The target was an antibiotic biosynthesis monooxygenase from Parafrankia sp. EUN1f, or possibly one domain of it.

Target sequence: MSSVIIVHYKVKPGFEEHVAHSLARMVEPTRAEPGNLAYNVCRSPQDPAVFAIYEEYVDAAAVTAHASSDYFEHWLKNETLPYLEERRRHDLVAL

The binder was a nanobody of 121 residues, numbered here sequentially rather than by an antibody scheme.

Starting nanobody: QVQLVESGGGLVQAGGSLRLSCAASGFTLSDYMVWWYRQAPGKEREWVAAIRSGDGTTWYADSVKGRFTISRDNAKNTVYLQMNSLKPEDTAVYYCNVKDFDEYLDIIDYWGQGTQVTVSA

The site on the target comprised a loop bearing K12, P13 and F15, a helical stretch from F72 to E79, a loop from L81 to L84, and the strand that follows, including R87 and R89. All structures and outcomes described here came from computer prediction, not from experiment. Each mutant was compared with the template, the best design up to that point.

## Mutant 1: positions 35, 99 and 104

Together, W35->Y, K99->N and Y104->L were predicted to weaken binding greatly. In the template, binder W35 lay against target K12, F15 and Y83, K99 touched target P82, and the backbone of Y104 hydrogen-bonded to target R87. The mutant could not be placed reliably, and no single substitution could be blamed.

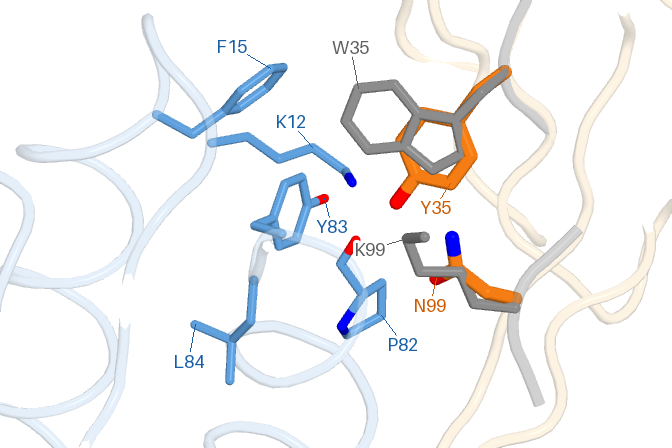
W35->Y and K99->N overlaid on the template's pose near K12, F15 and P82, with old side chains gray, new ones orange and target residues blue. Here and below, any dashes link polar atoms that lie close in one sampled model; the description keeps to bonds found in a majority of the models.

## Mutant 2: position 35

With W35->F alone, predicted affinity fell sharply, and the binding pose became uncertain. Phenylalanine kept an aromatic ring in CDR1, but was probably too small to span target K12, F15 and Y83 as tryptophan had.

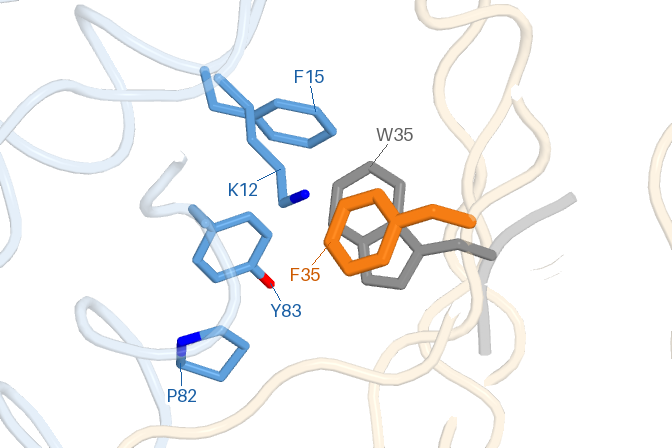
W35->F beside target K12, F15, P82 and Y83.

## Mutant 3: position 33

The M33->F mutant was a poorer predicted binder. M33, also in CDR1, had rested on target Y83. No dependable pose emerged, but a rigid ring may have fitted less easily than flexible methionine.

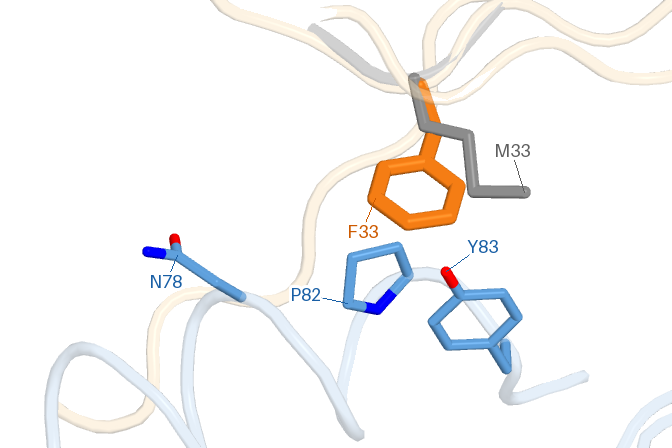
M33->F overlaid on the template's pose near target N78, P82 and Y83.

## Mutant 4: position 107

Predicted affinity decreased with I107->P. This CDR3 isoleucine had only grazed target L81, L84 and R87, so lost contact hardly explained why the pose became unreliable. Proline, which restricts the backbone, may have distorted the loop.

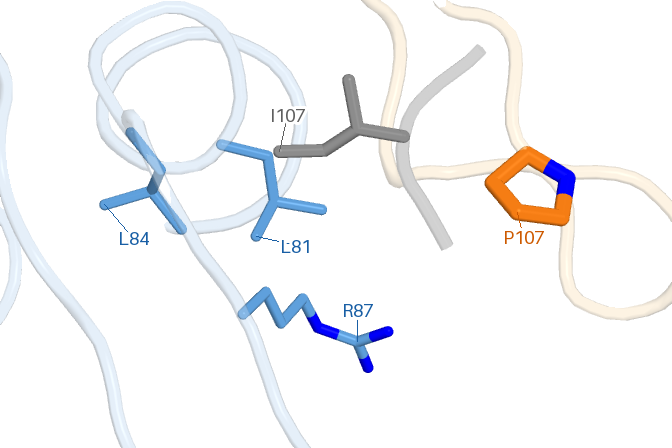
I107->P near target L81, L84 and R87.

## Mutant 5: position 106

D106->E left predicted affinity essentially unchanged. The longer acid preserved the salt bridge from CDR3 to target R87, although binder Y104 lost its backbone hydrogen bond to that arginine. The template kept aspartate.

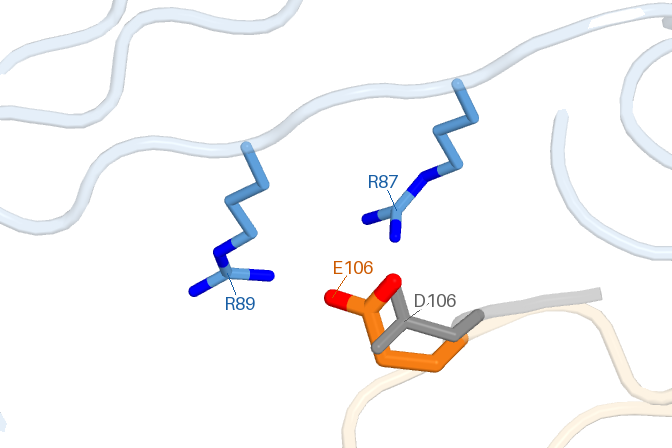
D106->E beside target R87 and R89.

## Mutant 6: position 35

Predicted affinity was far lower for W35->M, and no trustworthy pose was found. Like phenylalanine, methionine was hydrophobic but smaller than tryptophan, suggesting that the target's K12, F15 and Y83 called for the broad indole ring.

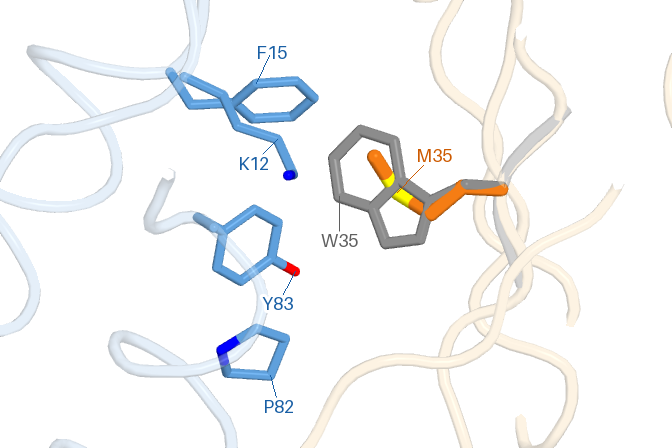
W35->M overlaid on the template's pose near target K12, F15 and Y83.

## Mutant 7: positions 99, 100 and 104

The CDR3 combination K99->Q, D100->E and Y104->L was predicted to strengthen binding greatly. K99 had held a positive charge close to target K12, whereas neutral glutamine merely brushed K12, L81, P82 and L84. Neither acid at position 100 made a lasting contact, L104 retained the backbone hydrogen bond to target R87, and binder I107 gained contact with target E86.

Relief of charge repulsion was a plausible cause, although the substitutions were not tested separately. All three entered the template.

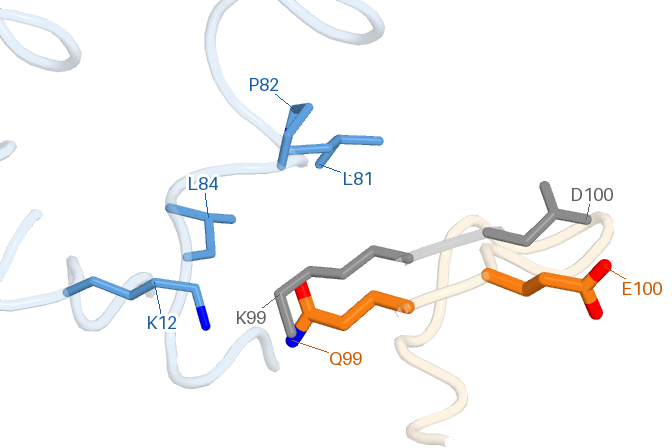
K99->Q and D100->E near target K12, L81, P82 and L84.

## Mutant 8: position 99

Q99->D made a much poorer predicted binder. An acid might have been expected to attract target K12, but the light contacts of glutamine gave way to an unresolved pose. A charge may have been hard to accommodate beside the target's nonpolar L81, P82 and L84.

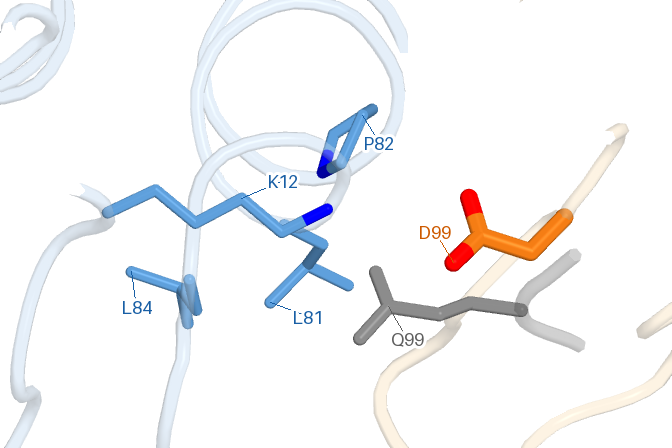
Q99->D near target K12, L81, P82 and L84.

## Mutant 9: position 59

Predicted affinity rose with W59->F. Both rings sat against target F15 and Y83, so the contacts did not explain the gain; the smaller one may simply have fitted this CDR2 position better. F59 was carried forward.

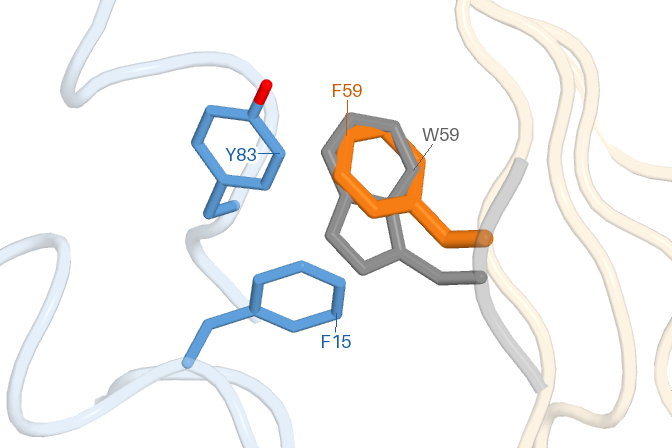
W59->F beside target F15 and Y83.

## Mutant 10: position 105

L105->E was predicted to weaken binding. The CDR3 leucine had nestled against target F72 and L81 while its backbone hydrogen-bonded to R87. Glutamate kept these contacts and added packing and a salt bridge with R87, and binder F101 gained contact with target P82. The cost of placing a charge against hydrophobic side chains presumably outweighed these additions.

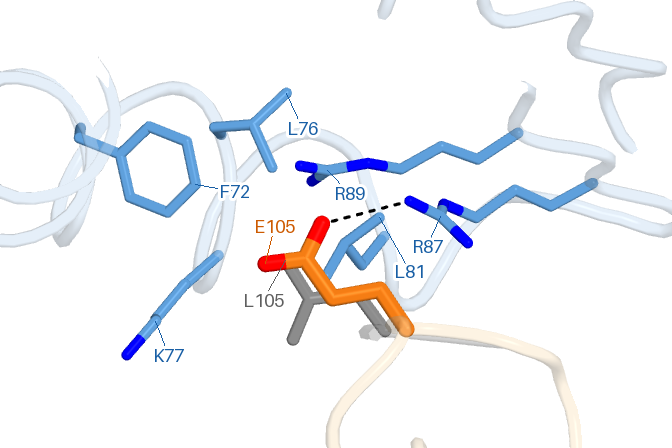
L105->E among target F72, L81 and R87.

## Mutant 11: positions 52, 59 and 107

On combining R52->F, F59->T and I107->Y, predicted affinity fell steeply. In the template, binder R52 of CDR2 hydrogen-bonded to target Y83, F59 covered F15 and Y83, and I107 lay along L84, E86 and R87. Any of these might have been disrupted, but the mutant's position was too uncertain to tell.

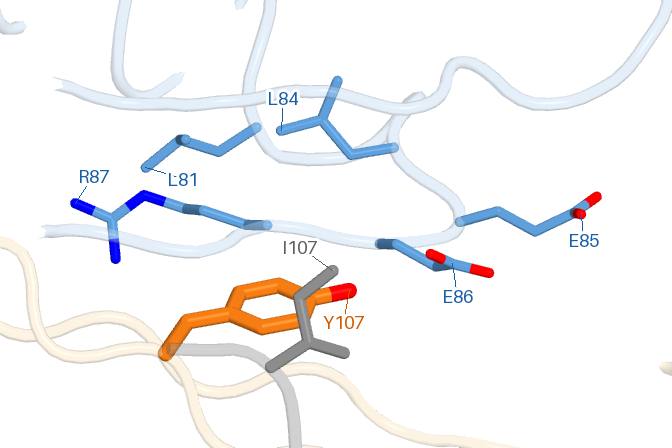
I107->Y near target L84, E86 and R87.

## Mutant 12: position 107

I107->A had little effect on predicted affinity, although alanine gave up the contacts with target L84, E86 and R87. That packing apparently contributed little, consistent with a backbone explanation for the earlier proline result. Isoleucine stayed in the template.

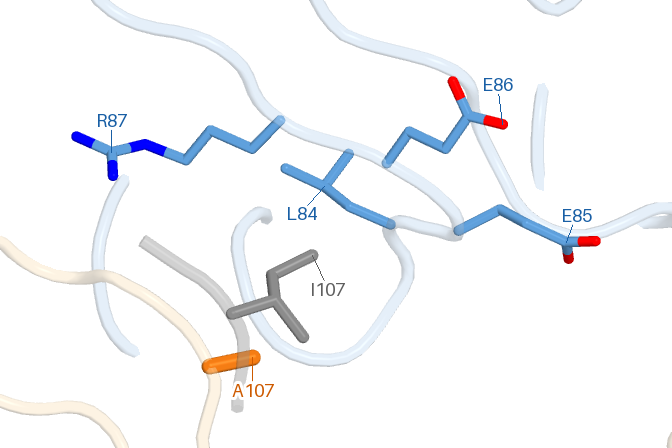
I107->A near target L84, E86 and R87.

## Mutant 13: positions 52, 59 and 105

The mutant carrying R52->N, F59->W and L105->G was a far poorer predicted binder. N52 lost the hydrogen bond to target Y83, while W59 touched target H18 as well as F15 and Y83. G105 kept its backbone bond to target R87 but had no side chain to cover F72 and L81, and binder D106 lost its salt bridge to R87. These losses probably added to the cost of restoring W59, though their shares were unknown.

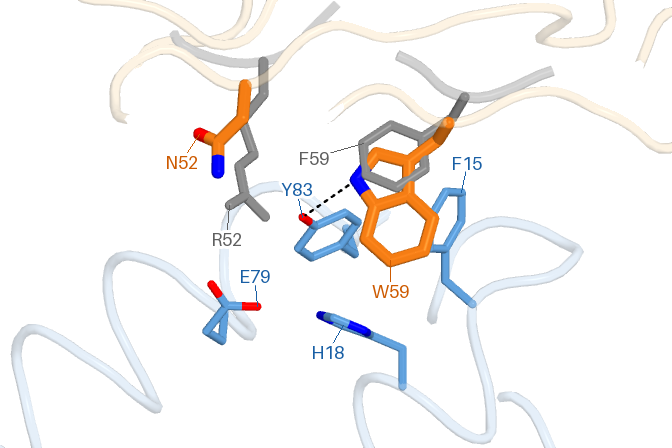
F59->W and R52->N near target F15, H18, E79 and Y83.

## Mutant 14: position 101

Predicted affinity increased with F101->Y. The CDR3 ring still leaned on target L81, and tyrosine also hydrogen-bonded to that residue's backbone, a likely source of the gain. Binder D106 additionally settled against target R87. This mutant became the template.

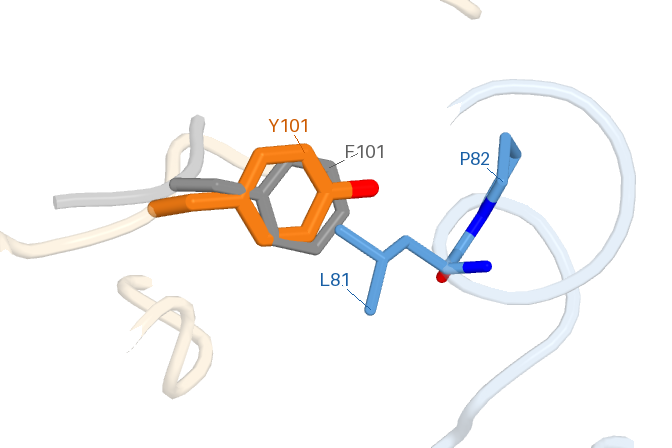
F101->Y beside target L81 and P82.

## Mutant 15: position 99

Repeated in the new template, Q99->D again gave much lower predicted affinity. Aspartate formed a salt bridge with target K12, but gave up the hydrogen bond that glutamine now made to the backbone of target L84. Contacts also disappeared between binder R52 and target Y83, L104 and R89, and D106 and R87, where packing was lost. The ion pair seemed poor compensation for this wider loosening.

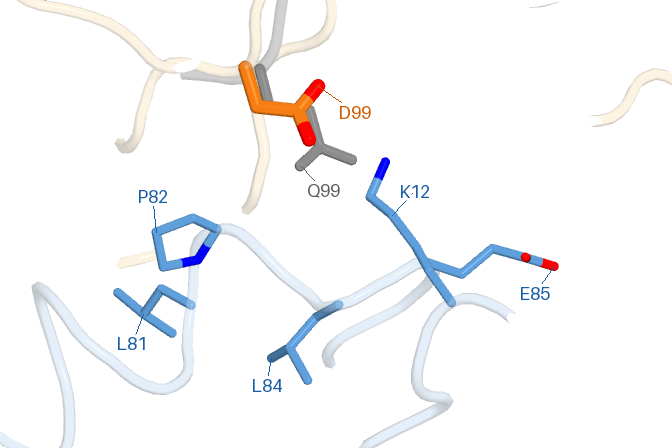
Q99->D near target K12, P82 and L84.

## Mutant 16: position 104

With L104->E, predicted affinity decreased. Glutamate kept the backbone hydrogen bond to target R87, but lost leucine's packing on target R89 and formed no salt bridge in return. Binder R52 and Q99 lost their hydrogen bonds to target Y83 and L84, and D106 its packing on R87, suggesting that leucine helped seat the wider interface.

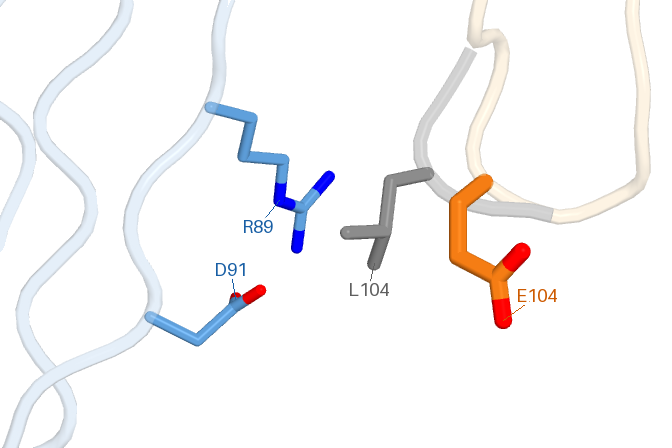
L104->E near target R89 and D91.

## The final design

Mutant 14 was the best overall, carrying W59->F, K99->Q, D100->E, F101->Y and Y104->L. Its interface was modelled with confidence, and its predicted affinity was far higher than that of the starting nanobody.

Final sequence: QVQLVESGGGLVQAGGSLRLSCAASGFTLSDYMVWWYRQAPGKEREWVAAIRSGDGTTFYADSVKGRFTISRDNAKNTVYLQMNSLKPEDTAVYYCNVQEYDELLDIIDYWGQGTQVTVSA

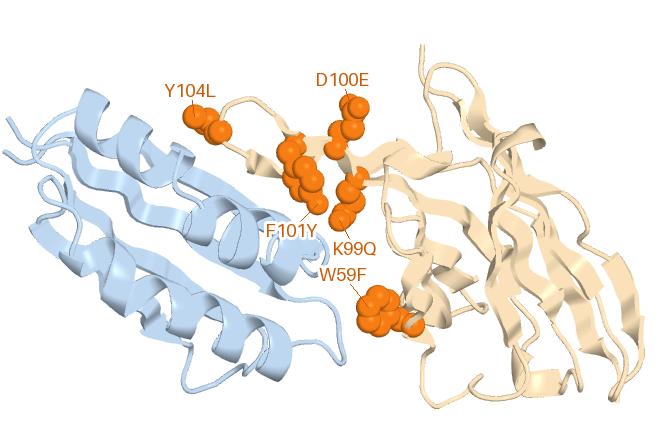
The final complex, with the target pale blue, the binder pale orange and side chains that differ from the start as orange spheres.

Around target K12, F15 and Y83, the predictions favored tryptophan at binder position 35, phenylalanine at 59 and methionine at 33. Framework Y37 and W47, never varied, hydrogen-bonded to target K12 and the P13 backbone. Binder R52 reached target E79 and Y83, but was never substituted alone.

In CDR3, the predictions favored neutral glutamine at 99 and tyrosine at 101, both bonding to the backbone of the target's L81 to L84 loop. They also favored leucine at 104 against target R89, and leucine at 105 against F72 and L81. Either acid served at 106, opposite target R87, and 107 tolerated alanine.

The substitutions to avoid, by these predictions, were smaller side chains at 35, phenylalanine at 33, proline at 107, and acids at 99, 104 or 105. Even beside the target's lysine and arginines, a new salt bridge did not make up for a side chain that otherwise suited its surroundings poorly.